Side-chain choices in a minibinder against a Verrucomicrobiota ACT domain-containing protein

The target is an ACT domain-containing protein from Verrucomicrobiota, and the sequence used here may be just one domain of it. The site is a largely hydrophobic surface of helices, strands and loops, with backbone groups available for hydrogen bonding.

Target sequence: MSSGSQPTAEGLSGPRVTQFSIFLSNRVGALLDVVKVLNERNIHVLAISVQDSADTAIVRIVVSDPESVQQIFLEHAIPFSICDLVVVELKEGATELGRLLAALLAAECNIFGSYALITRPRGRPALALHVEDNECAVSVLRSQQFTILSQSDISR

Starting binder, a helical design of 75 residues: SKVFAILMDILNESPDDLDRLFDAQKYFNELFLGSAEQYKKTGDFDKAMRIAEEELLEKFKGKDIEAAKIVLENN

Backbone model:
Amino acid sequence: MSSGSQPTAEGLSGPRVTQFSIFLSNRVGALLDVVKVLNERNIHVLAISVQDSADTAIVRIVVSDPESVQQIFLEHAIPFSICDLVVVELKEGATELGRLLAALLAAECNIFGSYALITRPRGRPALALHVEDNECAVSVLRSQQFTILSQSDISR
Amino acid sequence: SKVFAILMDILNESPDDLDRLFDAQKYFNELFLGSAEQYKKTGDFDKAMRIAEEELLEKFKGKDIEAAKIVLENN
């Protein structure tokens, strides 16, 4: 389709962070069973959120070893889907959220949601963003001097 | 914003309390998206955050969560 005079686009894609969405029964123990299996394999949950419905829960997680977690979910017949998140380091904490939102909205980056990591990669808080266009969000946030964390950054 | 900071502290301090963690993530997301929505109307992010925080605090009335209690006591 397009042929540009500058074919190098890899630097604009930015790092990817894997989110799993898993579909669990609304049994109290279902989520705990998943977390237990991950802990047994020394896999850490770095962020987690949940949306309940009548019969199912949709649990969104970010983990330290997504390749292993995908294999575990397949082995245990746990239904899941994957998407990529943009993870942003908040060096000054919550005071940066205004500048972050203003930048994304000015660039018309559609924001589906966000949740904070429960760990502090490199000692600072971090925000996971679910956006329509990851490349747009990464480009805009980097232009505003935000640090985008890769999967390897948050896994250590 | 004081409410954002409180929610982030809860998330970092209570990783083992899933109910508290899920509530904090829910309110964080509501405040984040609410602030974005208000910014589209006002063009002023400080104002947008204050409006979104006030709307979320109305939901805290009648609920006994740590974030709501702290914010209500300071207001």

At the start, the binder's first helix presents Phe4, Met8 and Asn12 to the target. Its second helix runs across the site from Leu21 to Tyr39, and its third contributes Phe45. All structures and outcomes below are computed with a structural model, so they are plausible but have not been measured. Each variant is made from the best design so far, the incumbent, and is compared with it.

Asn29Asp + Leu33Phe is a far poorer predicted binder than the starting design. In the second helix, binder Asn29 originally hydrogen bonds to the backbone of target Ser114, while binder Leu33 rests against target Ile111 and Gly113. The model cannot place the variant reliably, so there are no new contacts to inspect. A charge beside the target backbone could be costly, as could a bulky ring, but the two effects cannot be separated here. The starting design stays.

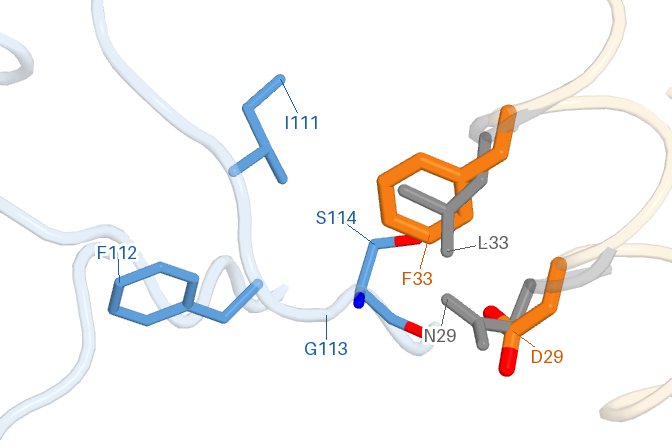
Asn29Asp + Leu33Phe is shown with old side chains in gray, new ones in orange, and target Ile111, Phe112, Gly113 and Ser114 in blue. Dashes in these pictures mark polar contacts in a single prediction; the text goes by what most predictions agree on, which may be fewer bonds.

With Phe45Ile, computed binding goes up sharply. In the binder's third helix, the phenylalanine lies against target Leu97, Gly98 and Leu101, whereas the isoleucine covers Gly98, Leu101 and Ala102 on the same target helix. Binder Met49 also comes into contact with target Gly98, and binder Tyr39 gives up target Ala102. Glycine and alanine make a low patch on a helix, and a compact branched side chain probably lets the binder settle against it more closely. Phe45Ile is carried forward.

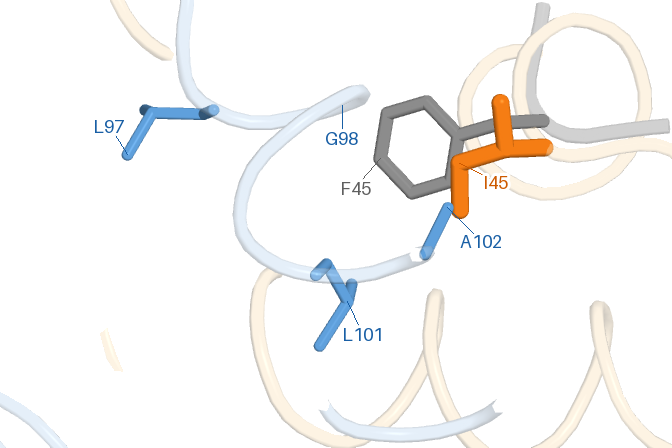
Phe45Ile is shown beside target Leu97, Gly98, Leu101 and Ala102.

Asn12Tyr + Pro15Met leaves predicted binding about where it was. In this incumbent, binder Asn12 simply leans on target Arg120, and the tyrosine reaches target Ile118 as well. In the binder loop that follows, methionine makes fuller contact with target Ile118, which the proline only grazes. The added contact brings no net benefit, and neither mutation is kept.

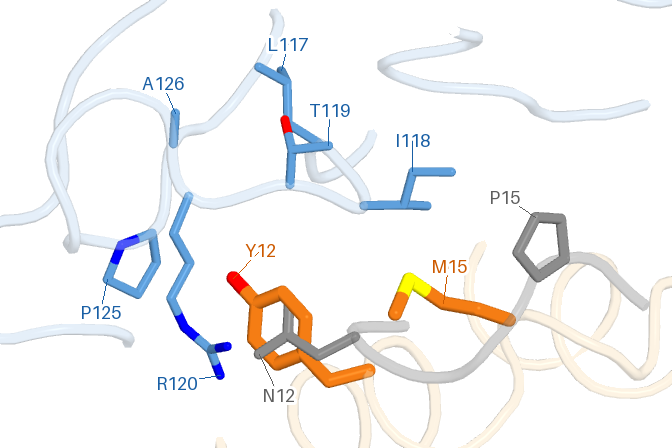
Asn12Tyr + Pro15Met is shown near target Leu117, Ile118, Thr119, Arg120 and Pro125.

Phe4Ser + Ala36Ser is predicted to impair binding severely. Binder Phe4 normally sits against target Leu97, but the binder now shifts, leaving Ser4 just brushing target Asn39, Ile43, His44 and Val45. Binder Met8 loses target Leu90 and Ala94, and binder Gln25 loses its hydrogen bond to the backbone of target Ile48. New contacts from binder Val3 and Leu7 do not compensate. Binder position 36 touches target Leu105 either way, so the missing ring is the likelier cause, although this pair alone cannot prove it. The incumbent stands.

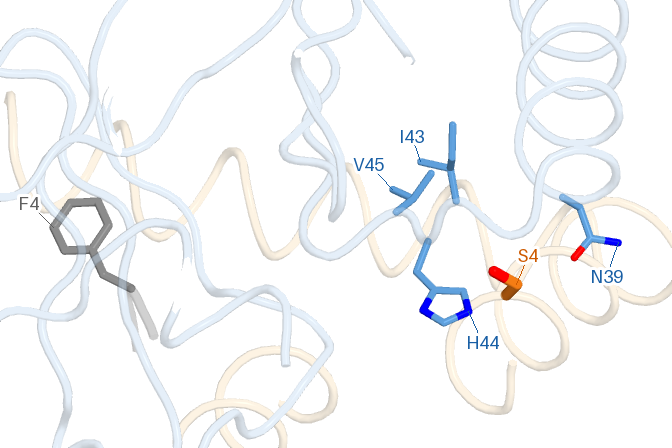
Phe4Ser is shown with the old binder laid onto the new pose, near target Asn39, Ile43, His44 and Val45.

For Leu18Phe + Phe22Tyr, computed binding hardly changes. Both positions lie early in the binder's second helix. Phe18 keeps the leucine's contact with target Leu32 and adds target Val35. Binder Phe22 spans target Leu31, Ile48, Ser49 and Val50, while the tyrosine keeps only Val50 of these and hydrogen bonds to target Asp52. Gains and losses may simply cancel, and the pair is dropped.

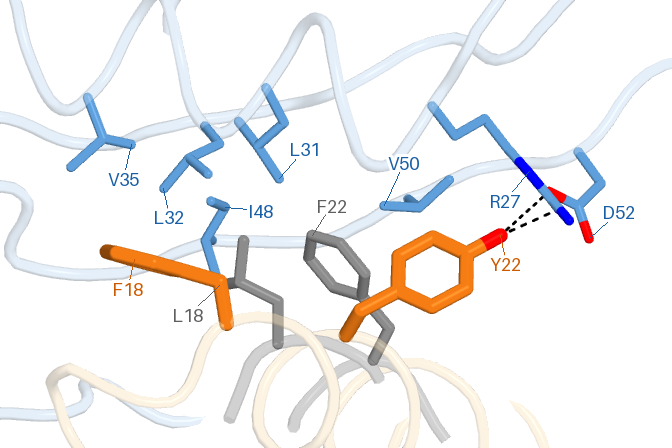
Leu18Phe + Phe22Tyr is shown with target Leu31, Leu32, Val35, Ile48, Val50 and Asp52.

Met49Tyr makes the design much less likely to bind, by the model. In the incumbent's third helix, the flexible methionine lies over target Gly98. The tyrosine variant has no dependable bound arrangement, so any explanation is an inference, but a large rigid ring may not fit where the two helices approach so closely. The binder keeps Met49.

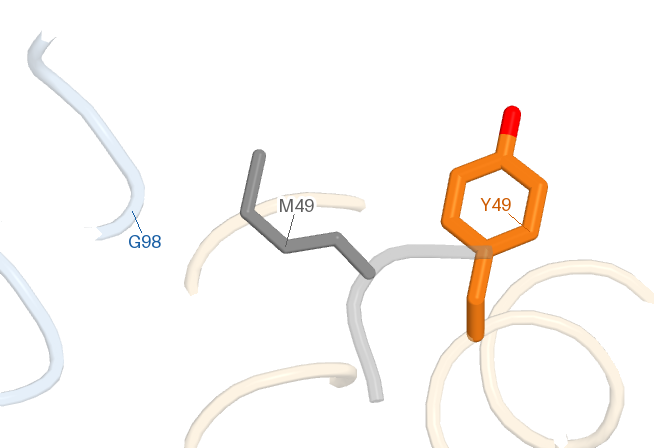
Met49Tyr is shown near target Gly98, with the variant laid onto the earlier design's pose.

Asn29Gln sends computed binding steeply down. Binder Asn29 hydrogen bonds to the backbone of target Ser114, whereas the glutamine only skims target Phe112, Gly113 and Ser114. The binder shifts, and its Phe4 and Met8 lose their hold on target Leu97, Leu90 and Ala94. Glutamine offers the same amide one methylene farther out, which suggests that reach matters at this position. The mutation is not kept.

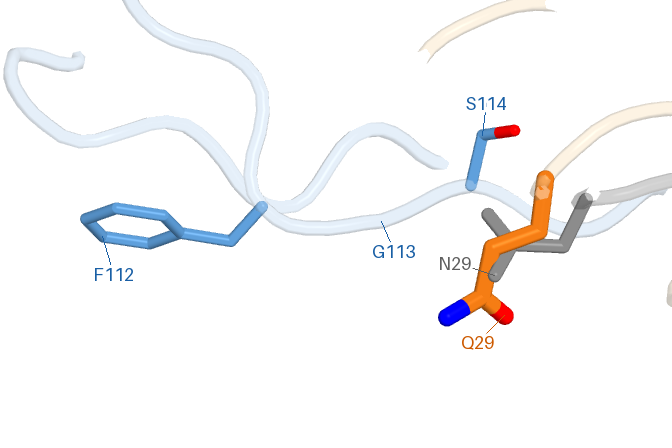
Asn29Gln is shown beside target Phe112, Gly113 and Ser114.

Leu18Val + Phe22Asn is about as good a predicted binder as the incumbent. Binder position 18 trades target Leu32 for target Leu31. At binder position 22, the ring's broad contact shrinks to target Val50 alone, but the asparagine also hydrogen bonds to that residue's backbone. This end of the helix seems to accept quite different chemistry, perhaps because a polar bond can stand in for some hydrophobic contact. The incumbent is unchanged.

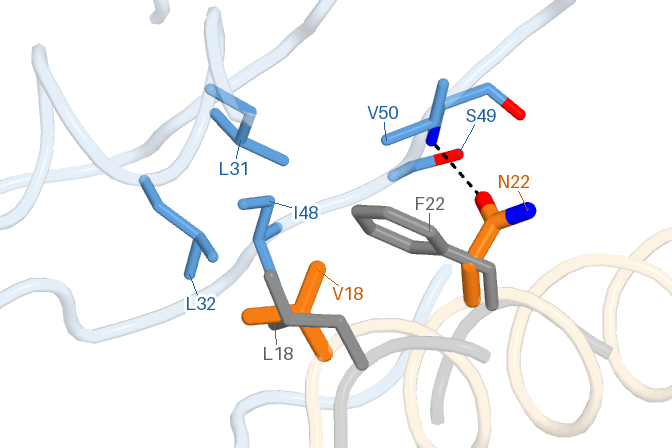
Leu18Val + Phe22Asn is shown with target Leu31, Leu32, Ile48, Ser49 and Val50.

Met8Phe + Tyr39Val is a poorer predicted binder. Binder Phe8 retains the methionine's contacts with target Leu90, Ala94 and Pro125, and adds target Gly93 and Ala116. Binder Val39 still meets target Leu105, as the tyrosine does. These contacts do not explain the decline, and neither mutation can be singled out. Both are left behind.

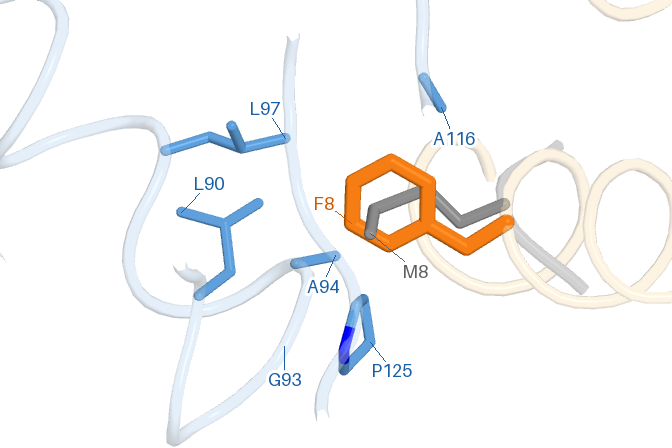
Met8Phe is shown among target Leu90, Gly93, Ala94, Leu97, Ala116 and Pro125.

Leu11Ile is predicted to improve binding. In the binder's first helix, the leucine only just reaches target Ala116 and Ile118, while the isoleucine sits firmly against both. Next door, binder Asn12 gains a hydrogen bond to the backbone of target Leu117. The two side chains are isomers, so the benefit probably comes from shape, with a branch nearer the backbone fitting this surface better. Leu11Ile joins Phe45Ile in the incumbent.

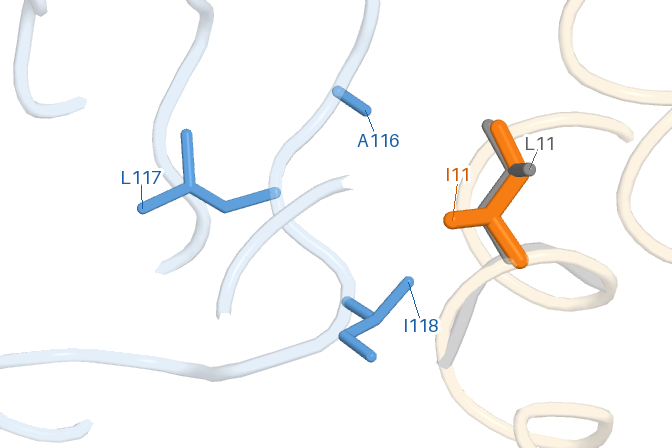
Leu11Ile is shown beside target Ala116, Leu117 and Ile118.

With Asn29Leu, the design is a much poorer predicted binder. Leucine is close to asparagine in size, but its side chain cannot make the hydrogen bond to the backbone of target Ser114, and the model finds no convincing placement for the variant. That bond may help hold this particular incumbent in position. The binder keeps Asn29.

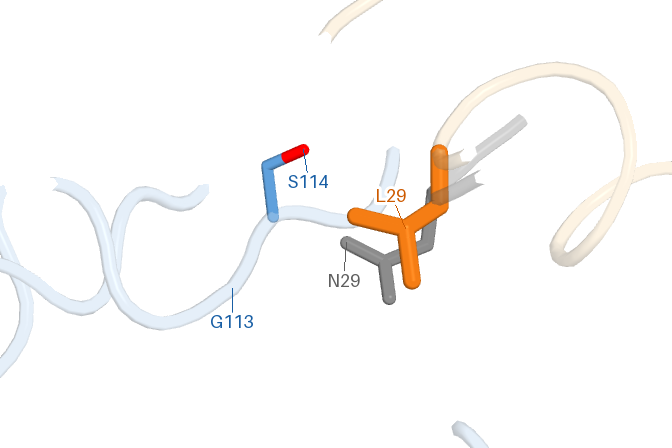
Asn29Leu is shown near target Gly113 and Ser114.

Asn12His + Phe22Leu has no clear effect on computed binding. In the incumbent, binder Asn12 hydrogen bonds to target Arg120 and to the backbone of target Leu117 and Ile118. Histidine keeps the Leu117 bond and lays its ring against target Ile118, Arg120 and Pro125. Binder Leu22 holds on to target Ile48 and Val50 and swaps target Leu31 for Ser49, while binder Leu18 picks up target Leu31 and Ile48. These look like even trades, and the pair is not adopted.

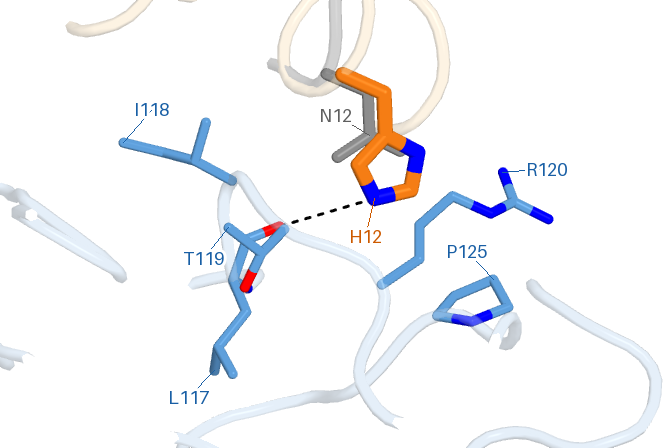
Asn12His is shown with target Leu117, Ile118, Thr119, Arg120 and Pro125.

Asn12His alone is about as likely to bind as the incumbent, by the model. The histidine hydrogen bonds to target Arg120 and the backbone of target Leu117. It gives up the asparagine's backbone bond to target Ile118 and instead nestles against target Ile118, Arg120 and Pro125. Either polar side chain appears to suit this target loop, so the incumbent stays.

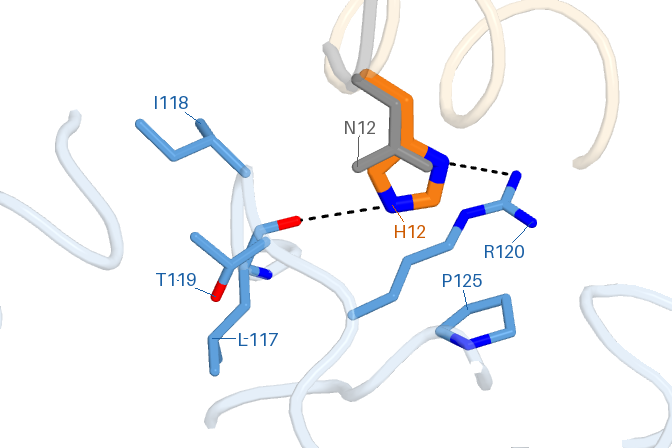
Asn12His is shown beside target residues Leu117 through Arg120, along with Pro125.

Asn12His + Ile65Asn is a better predicted binder. Binder His12 makes the same contacts as in the single mutant, and binder position 65 lies in a loop with no lasting target contact before or after. Elsewhere, binder Phe22 gains target Ser49 and binder Leu33 loses target Ile111. Since Asn12His alone is neutral, the comparison points to Ile65Asn, at least in the presence of His12. The contacts do not say why, though a polar residue might suit the binder's own loop better. Both mutations are carried forward.

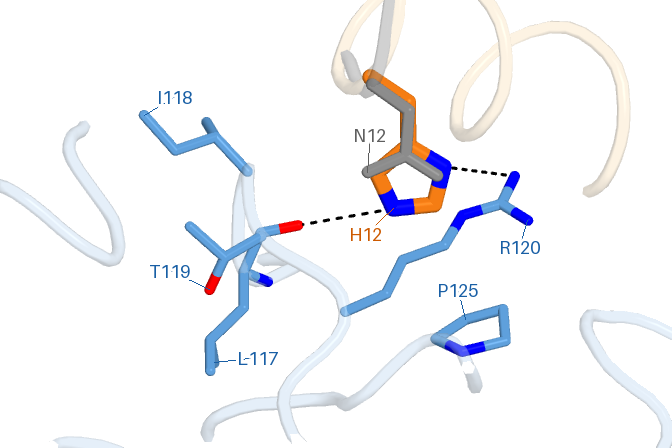
Asn12His is shown against target Leu117, Ile118, Thr119, Arg120 and Pro125.

Phe22Leu is predicted neither to improve nor to impair binding. The leucine keeps target Ile48, Ser49 and Val50 but no longer reaches target Leu31. Binder Leu21 also loses its contact with target Ile48, and binder Gln25 its contact with target Ser49. As the earlier pairs suggest, a ring seems optional here. The incumbent retains Phe22.

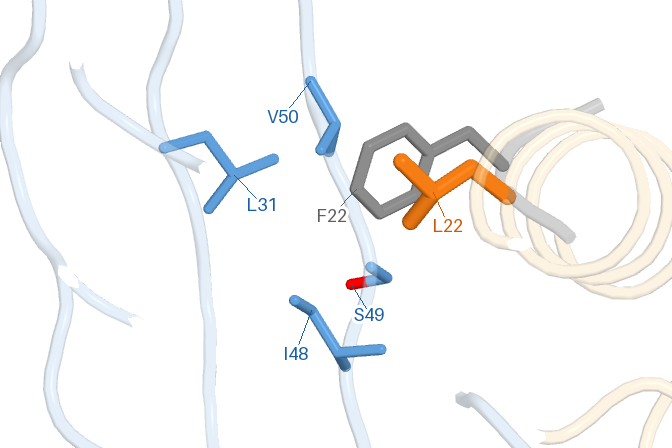
Phe22Leu is shown with target Leu31, Ile48, Ser49 and Val50.

When Asn29Leu is made on the current incumbent, computed binding stays about level. The hydrogen bond to the backbone of target Ser114 disappears, but the leucine rests on target Gly113, and binder Ala36 gains target Leu101. The same mutation is heavily penalized before Asn12His + Ile65Asn is present, so the bond is not always essential. The newer design may hold its position well enough to do without it, although the contacts do not establish this. The binder's Asn29 stays.

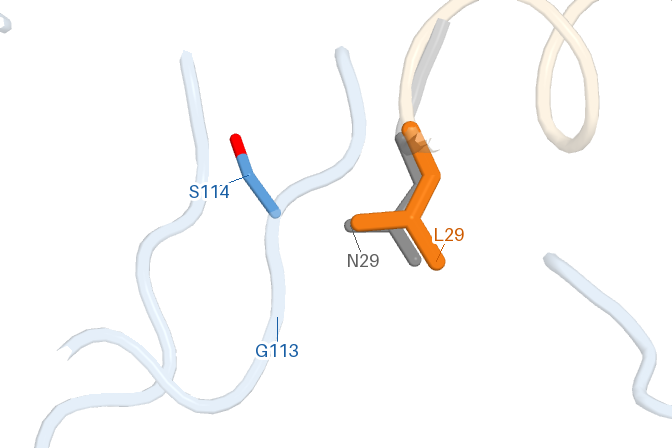
Asn29Leu is shown next to target Gly113 and Ser114.

Ala36Ser makes little difference to predicted binding. Both small side chains meet target Leu105 from the binder's second helix, so there appears to be room for a hydroxyl. This supports Phe4Ser as the damaging half of the earlier pair, with the caveat that the background has since changed. The mutation is not kept.

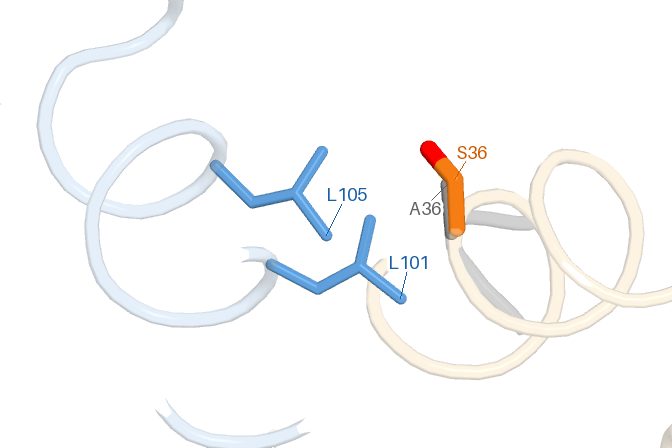
Ala36Ser is shown near target Leu101 and Leu105.

The best design overall carries Leu11Ile + Asn12His + Phe45Ile + Ile65Asn. It is a far better predicted binder than the start, and its interface is modelled with confidence.

Final sequence: SKVFAILMDIIHESPDDLDRLFDAQKYFNELFLGSAEQYKKTGDIDKAMRIAEEELLEKFKGKDNEAAKIVLENN

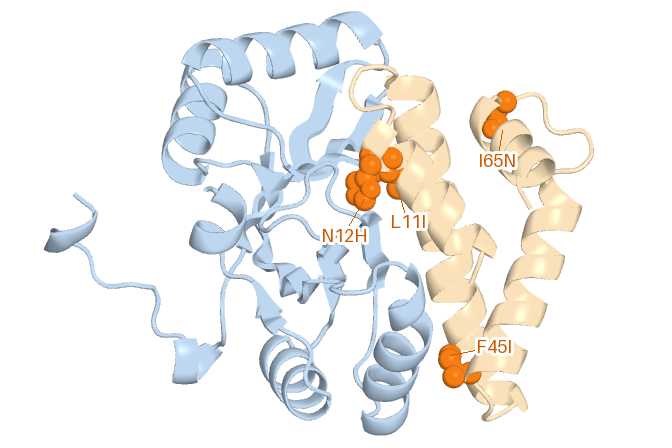
The whole final complex is shown with the target in pale blue, the binder in pale orange and the side chains that differ from the start as orange spheres.

For this target, the predictions favor a closely fitted hydrophobic face with polar side chains placed to meet the target's backbone. In the final model, binder Phe28 lies against target Leu97 and Leu127, binder Phe32 sits among target Leu100, Leu101, Ile111, Ser114, Leu127 and Leu129, and binder Gln25 hydrogen bonds to the backbone of target Ile48 and Ala116. None of these binder residues is varied, so their importance is inferred from the structure alone.

Among the binder positions that are varied, the predictions favor isoleucine at 45 against the target helix and isoleucine at 11 against target Ala116 and Ile118, with the binder's Phe4 and Met49 retained. Binder position 12 does well with asparagine or histidine bonding to the target loop, and the best result pairs histidine there with asparagine at 65. Asparagine is the safest choice at binder position 29, where leucine is tolerated only in the final background. Binder positions 18 and 22 are permissive, and 36 accepts alanine or serine. The model argues against tyrosine at 49, glutamine at 29 and probably serine at 4, as well as the pairs Asn29Asp + Leu33Phe and Met8Phe + Tyr39Val.